# Reading a strand interface on MalK

A methionine set among the strands of the target stands out at this site on MalK, the maltose/maltodextrin transport ATP-binding protein from Thermococcus. Nothing here was measured: all structures and binding effects are computed predictions.

Target sequence: MQRQLGVTTIYVTHDQVEAMTMGDRIAVMNQGVLQQVGSPDEVYDKPANTFVAGFIGSPPMNFLDASVTEDGFVDFGEFRLKLLPDQFEVLGEKNLVGREVIFGIRPEDLYDAMFAQVKIPGENMVRAMVEIVENLGSEKIVHLRVGDVTFVGSFKSESRVREGVEVDVVFDMKKIHIFDKTTGKAIF

Starting binder, 64 residues: MKKIEIPEDDGDEEVKYYLKFSNGIVVIKSDNDDLEVYQDGDDVVLKLKNKKLIIEPDPEELLN

Co-folded model of the target and the binder:
Amino acid sequence: MQRQLGVTTIYVTHDQVEAMTMGDRIAVMNQGVLQQVGSPDEVYDKPANTFVAGFIGSPPMNFLDASVTEDGFVDFGEFRLKLLPDQFEVLGEKNLVGREVIFGIRPEDLYDAMFAQVKIPGENMVRAMVEIVENLGSEKIVHLRVGDVTFVGSFKSESRVREGVEVDVVFDMKKIHIFDKTTGKAIF
Amino acid sequence: MKKIEIPEDDGDEEVKYYLKFSNGIVVIKSDNDDLEVYQDGDDVVLKLKNKKLIIEPDPEELLN
Repeated sequence: MQRQLGVTTIYVTHDQVEAMTMGDRIAVMNQGVLQQVGSPDEVYDKPANTFVAGFIGSPPMNFLDASVTEDGFVDFGEFRLKLLPDQFEVLGEKNLVGREVIFGIRPEDLYDAMFAQVKIPGENMVRAMVEIVENLGSEKIVHLRVGDVTFVGSFKSESRVREGVEVDVVFDMKKIHIFDKTTGKAIF
Repeated sequence: MKKIEIPEDDGDEEVKYYLKFSNGIVVIKSDNDDLEVYQDGDDVVLKLKNKKLIIEPDPEELLN
């Protein structure tokens, strides 16, 4: 679609797909309160809080309760993931080491290890039970569980995952989000 | 679909529009930054400087 220069138009929608494809900027509203304003890419890549992060994107972003350990991990009880050095530095600067946070990752940033293009260190790979597979043709929406922890991945259609079988899942740590446990505001 | 209230005129150079709806996404089609969107107390405000604002219906509702 070509934009008409010098003209500002707006409309209101509840359809995030339309908003993300049509807008130069979007303003996300919840209960009469402005949650975030930005380009579609900014809102998608850097959601300001858990509401925006869960509202924009399909399937919704995974939110997992986690603790930040002193040795540089996010710990979910059932498993832990190694933070990148710059991520751990930011958490230290914010006095969140040793504290609880909300860990966020979009389903598209979880990979079936068998079909990942590069070798991923074992510390960001987790063996999970496949509970539900929704085959959409172009992708598979996979509901996963490790003990009491559940999350959703969007795997490539080539993935051979089956319900009731375990899979090695890669977490793309470059794409994680951390939110404040109390306010839900983005740390990163 | 929520309605956008038309505010009182409060100046020649700037026009403020007050959004009076609870949930949704305001889609803004403009390649400049003359439009500000911000929270002012209980109101969400669209402030536009020296430009006309066109308010369109949601295209998806028109197609249905």

The binder's third strand, Ile25 to Lys29, hydrogen-bonds to target strands on both sides. That methionine, target Met29, touches binder Phe21 and Val44. Every swap below is in the binder, and each variant is compared with the baseline, the best design so far.

## The third strand and its neighbours

Is this a worse binder after V26E and I54Q?

Result: Yes, it is predicted to bind worse, and no reliable pose emerges. Val26 lay against target Ile10 and Ala27, and sixth-strand Ile54 against target Val7. Polar replacements probably suit these greasy contacts poorly.

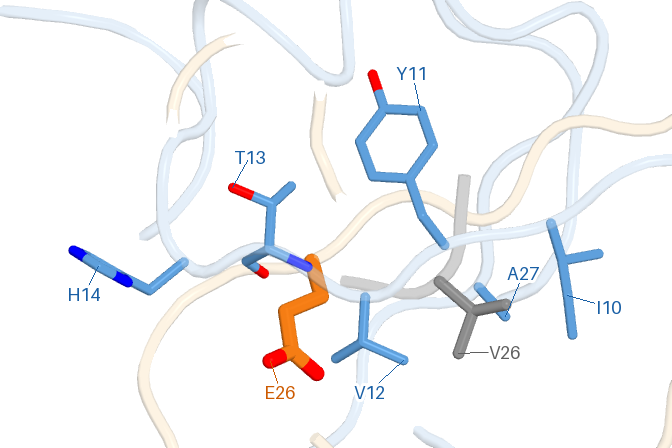
V26E laid onto the earlier pose near target Ile10, Val12 and Ala27, with the old side chain gray, the new one orange and target residues blue. Throughout, dashed lines are the polar contacts of just the one model drawn; the text goes by what most predictions agree on, which may be fewer bonds.

Are V26W and V44I neutral for binding?

Result: No, they are predicted to be detrimental. Trp26 reaches target Val12 and Met29, but fifth-strand Ile44 loses target Leu34, and binder Ser22 loses its backbone bonds to target Gln31 and Gly32. The large ring may crowd that loop.

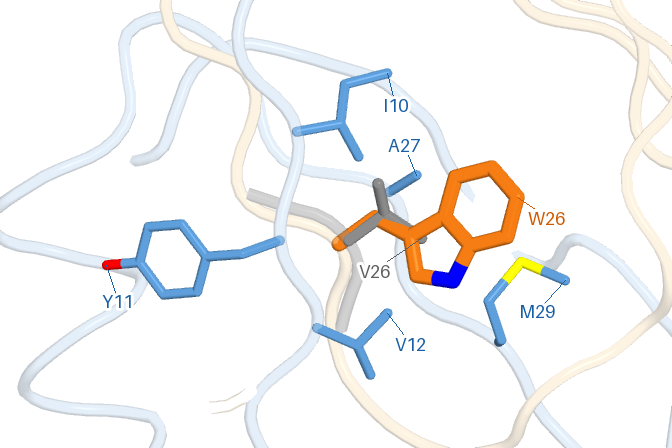
V26W beside target Ile10, Val12, Ala27 and Met29.

Do G11S and V37R damage binding?

Result: They don't; predicted binding improves, and this becomes the baseline. Loop position 11 has no steady target contact before or after, and fourth-strand Arg37 touches target Leu34 and Val37 as valine did. The pose shifts, and binder Lys2 pairs with target Val12. Neither swap can be credited alone.

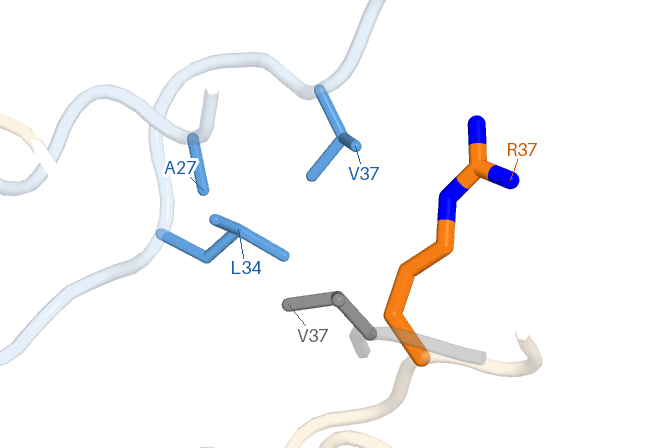
V37R beside target Ala27, Leu34 and Val37.

Does the binder fare worse after K29Y and S30Y?

Result: Yes, predicted binding is far worse. Tyr29 keeps its backbone bond and spreads onto target Met1, Tyr11 and Gly23. In the following loop, Tyr30 trades serine's hydrogen bond to target Thr8 for one to target Arg25, and binder Glu8 also loses its bond to that threonine. Broader contact may not repay those losses.

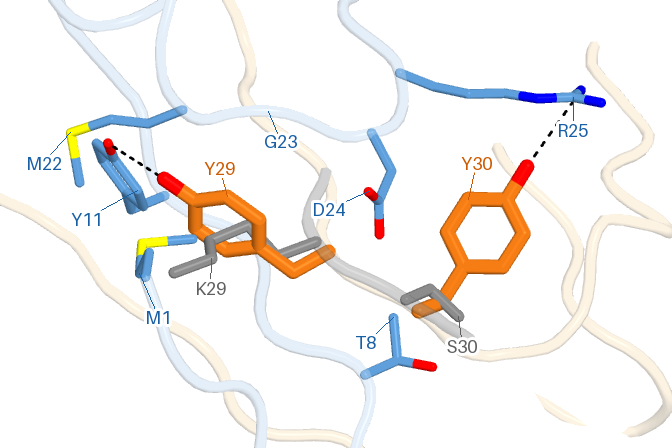
K29Y and S30Y among target Thr8, Tyr11, Met22 and Arg25.

Is the pair E8I and V27T neutral?

Result: No, it is predicted to be highly detrimental, leaving no dependable pose. Isoleucine cannot make the side-chain bond from loop residue Glu8 to target Thr8. Threonine brings a hydroxyl where Val27 met target Tyr11 and Ala19, a nonpolar contact. Either could be responsible.

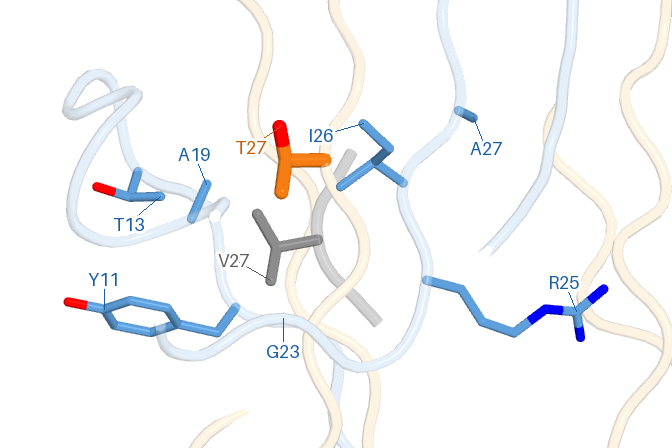
V27T near target Tyr11, Ala19 and Ile26.

## The first strand and the central contacts

Do K2W and L46V harm binding?

Result: They do; predicted binding suffers greatly. First-strand Trp2 keeps lysine's contacts with target Val12 and adds none. On the fifth strand, the shorter Val46 only grazes target Ile10, which leucine covered, plausibly leaving a gap.

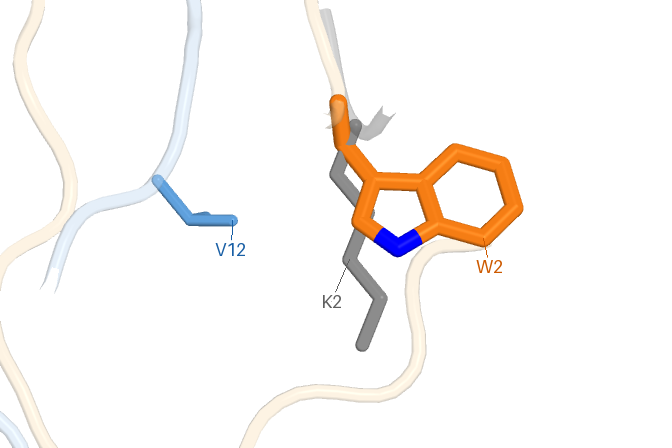
K2W beside target Val12.

Is the binder weaker after E8Q and I25H?

Result: Yes, it is predicted to be far weaker. Gln8 preserves glutamate's contacts. Ile25 nestled among target Gln16, Ala19, Ile26, Phe55 and Ile56, whereas His25 touches only target Phe51 and Phe55 in a shifted pose and loses the backbone bond to target Thr13. A polar ring in this largely nonpolar pocket is the likelier culprit.

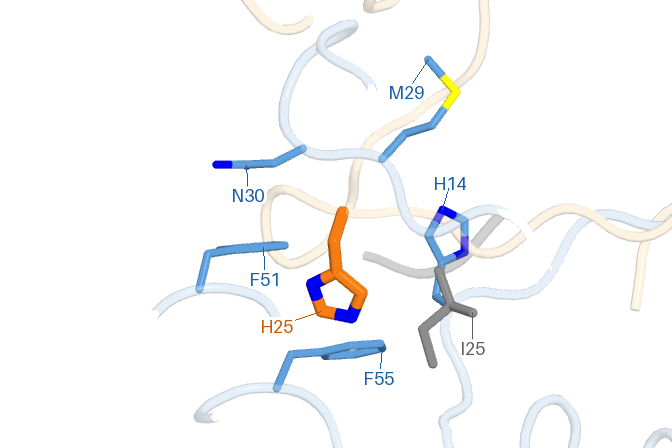
I25H near target His14, Phe51 and Phe55, with the old binder laid onto the new pose.

Are K2H and G24L neutral changes?

Result: No, they are predicted to be very detrimental, and no pose is trustworthy. Lys2 paired with target Val12, and loop residue Gly24 with the backbone of target Met29. Glycine permits tight turns, so leucine may strain or crowd this one.

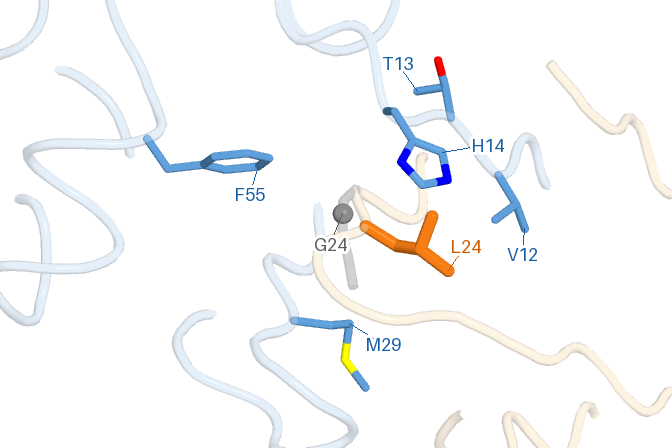
G24L near target Val12, His14 and Met29.

Do V26Y and V27F damage binding?

Result: They do; predicted binding suffers. Tyr26 now pairs with target Met29 instead of Ala27, and Phe27 with target Thr13 instead of Tyr11, entering the pocket at target Phe55 and Ile56. The aromatics seem to push the strand out of register, and binder Ser22 loses its backbone bonds.

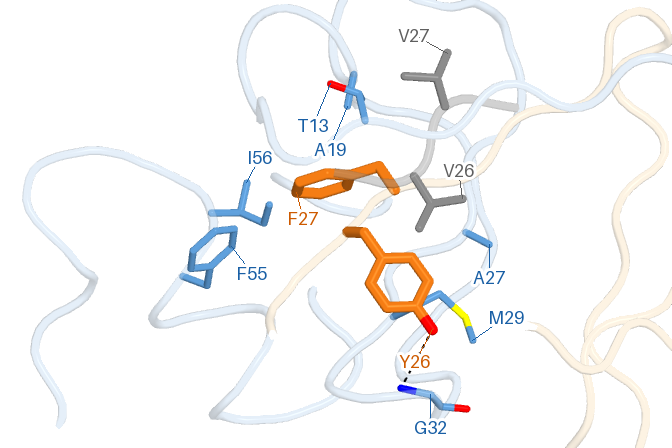
V26Y and V27F near target Thr13, Met29 and Phe55, with the old binder laid onto the new pose.

Is binding poorer after I28Y and K29S?

Result: Yes, far poorer in the prediction. Third-strand Tyr28 adds contact with target Ile26 but lacks isoleucine's backbone bond to target Asp24. Ser29 stays paired with target Thr9 but no longer reaches target Met22, probably because it lacks lysine's long carbon chain.

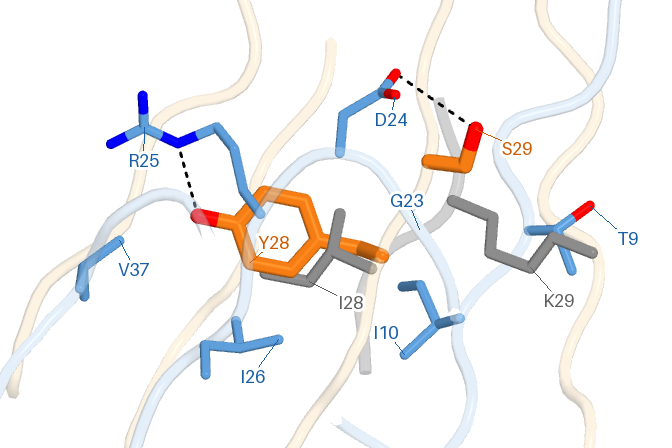
I28Y and K29S near target Thr9, Asp24, Arg25 and Ile26.

Are I6Y and V44I neutral together?

Result: No, they are predicted to be detrimental. First-strand Tyr6 keeps its backbone bond and adds contact with target Thr8 and Ile10, while binder Glu8 loses its hydrogen bond to that threonine. Ile44 again loses target Leu34, hinting that valine fits better.

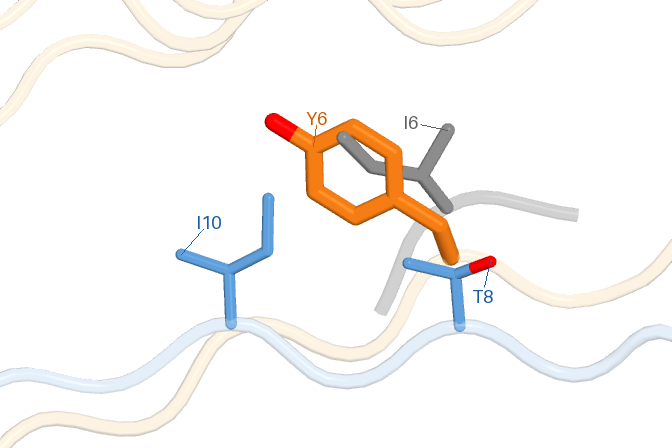
I6Y beside target Thr8 and Ile10.

## The surrounding strands and loops

Do L19R and L53A hurt binding?

Result: They do; predicted binding suffers badly, with no reliable pose. Second-strand Leu19 covered target Val12, and sixth-strand Leu53 covered target Ile10. Adding charge at one and trimming the other probably undermines this hydrophobic layer.

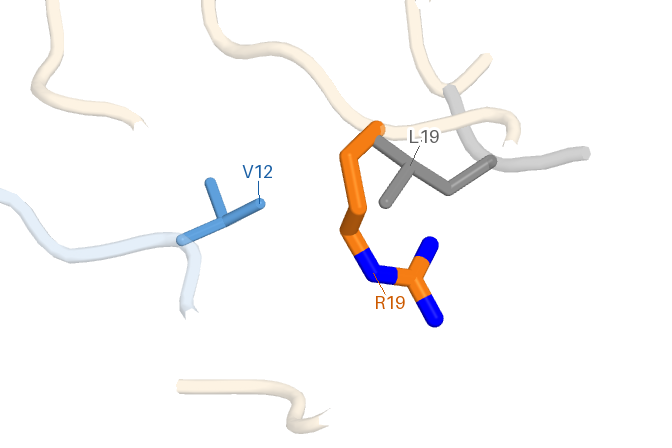
L19R beside target Val12.

Is this a worse binder after N23S and L48I?

Result: Yes, it is predicted to bind far worse. In the loop, Ser23 still bonds to target His14 and the backbone of target Gln31, but loses asparagine's grip on that glutamine's side chain. Fifth-strand Ile48 touches target Thr8 as leucine did. Serine may be too short, though these modest changes hardly explain so large a drop.

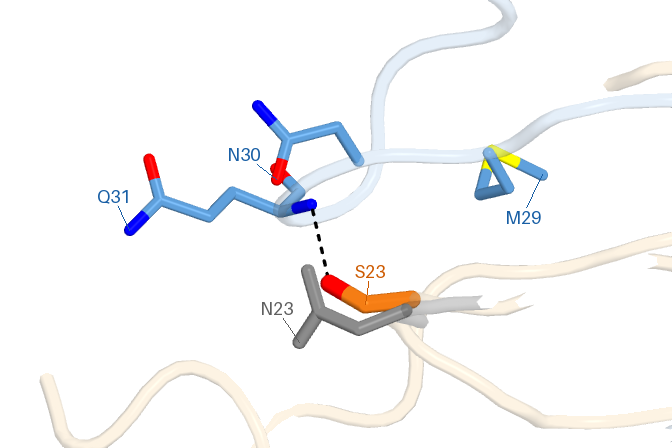
N23S near target Met29, Asn30 and Gln31.

Are L35K and I55Y neutral?

Result: No, they are predicted to be strongly detrimental, and the pose becomes uncertain. Loop residue Leu35 rested against target Arg25, which could repel lysine. Sixth-strand Ile55 touched target Met29, where tyrosine may be too bulky.

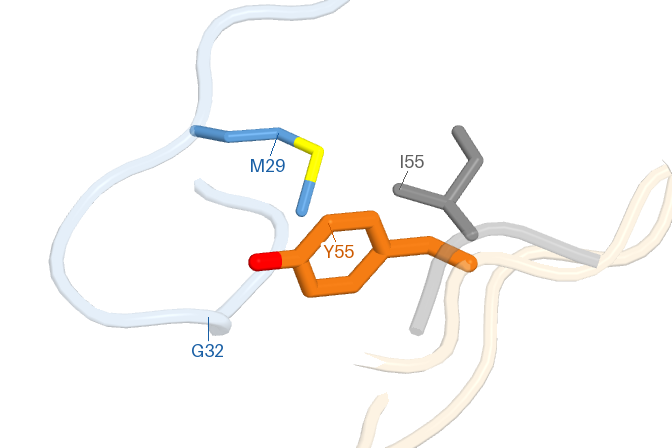
I55Y near target Met29 and Gly32, with the variant laid onto the earlier pose.

Do G24W and I55F impair binding?

Result: They do; predicted binding falls sharply, again without a dependable pose. Both original residues met target Met29. The earlier replacements at these positions fared similarly, which suggests limited room, although none was tested alone.

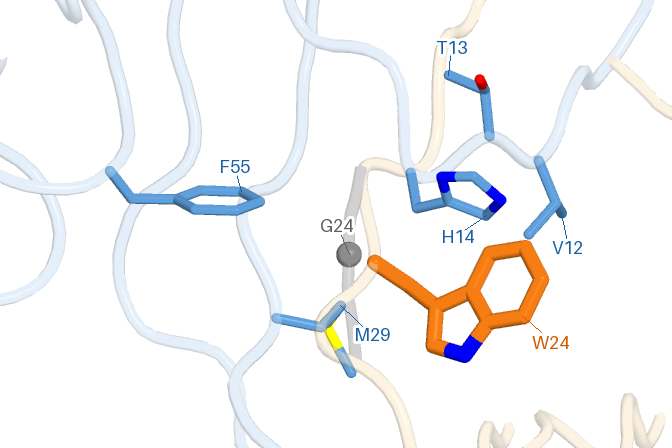
G24W near target Val12, His14 and Met29.

Is the binder worse after R37V and K49G?

Result: No, it is predicted to bind far better and becomes the baseline. Restored Val37 touches target Leu34 and Val37 as arginine did, and loop position 49 has no steady target contact either way. Binder Glu8 gains a bond to the backbone of target Thr8, and binder Leu35 regains one to target Arg25. Valine may suit the nonpolar patch and glycine may ease the turn, but their effects cannot be separated.

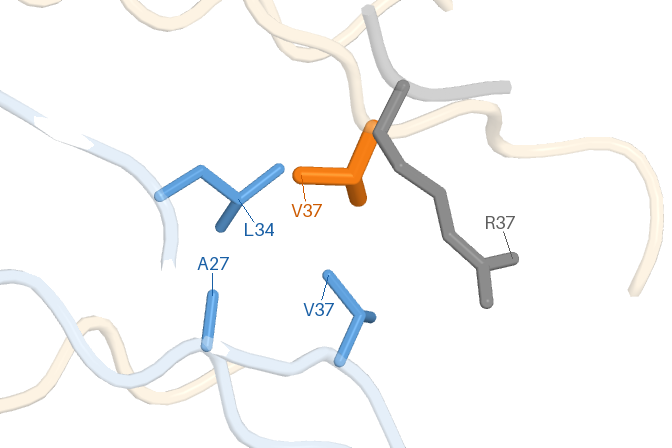
R37V beside target Ala27, Leu34 and Val37.

## What this target wants

That variant is the overall best, predicted to bind far better than the start, with a confidently modelled interface. It differs from the start only by G11S and K49G. Neither residue steadily touches the target, so their influence is presumably indirect.

Final binder: MKKIEIPEDDSDEEVKYYLKFSNGIVVIKSDNDDLEVYQDGDDVVLKLGNKKLIIEPDPEELLN

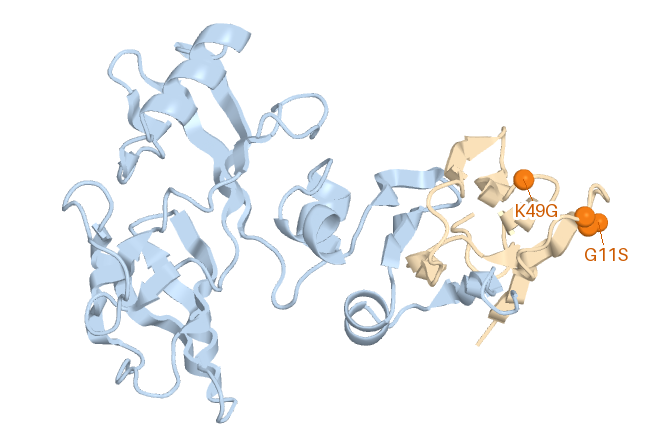
The final complex, with the target pale blue, the binder pale orange and side chains that differ from the start as orange spheres.

The predictions favor backbone pairing through the binder's first and third strands, supported by compact hydrophobic side chains. Binder Ile25 fills the pocket at target Phe55, while binder Val26 and Val27 sit against target Ala27 and Tyr11. Binder Leu46 and Leu53 cover target Ile10, and binder Phe21, Val44 and Ile55 surround target Met29.

At the edges, they favor binder Gly24 in the turn, Asn23 reaching target Gln31, and Glu8 and Ser30 hydrogen-bonding to target Thr8. Because swaps came in pairs, these preferences remain inferences. The predictions argue against polar groups in the hydrophobic contacts, shortened leucines over target Ile10, and bulky rings in the central strand or its turn, even when those rings touch more of the target.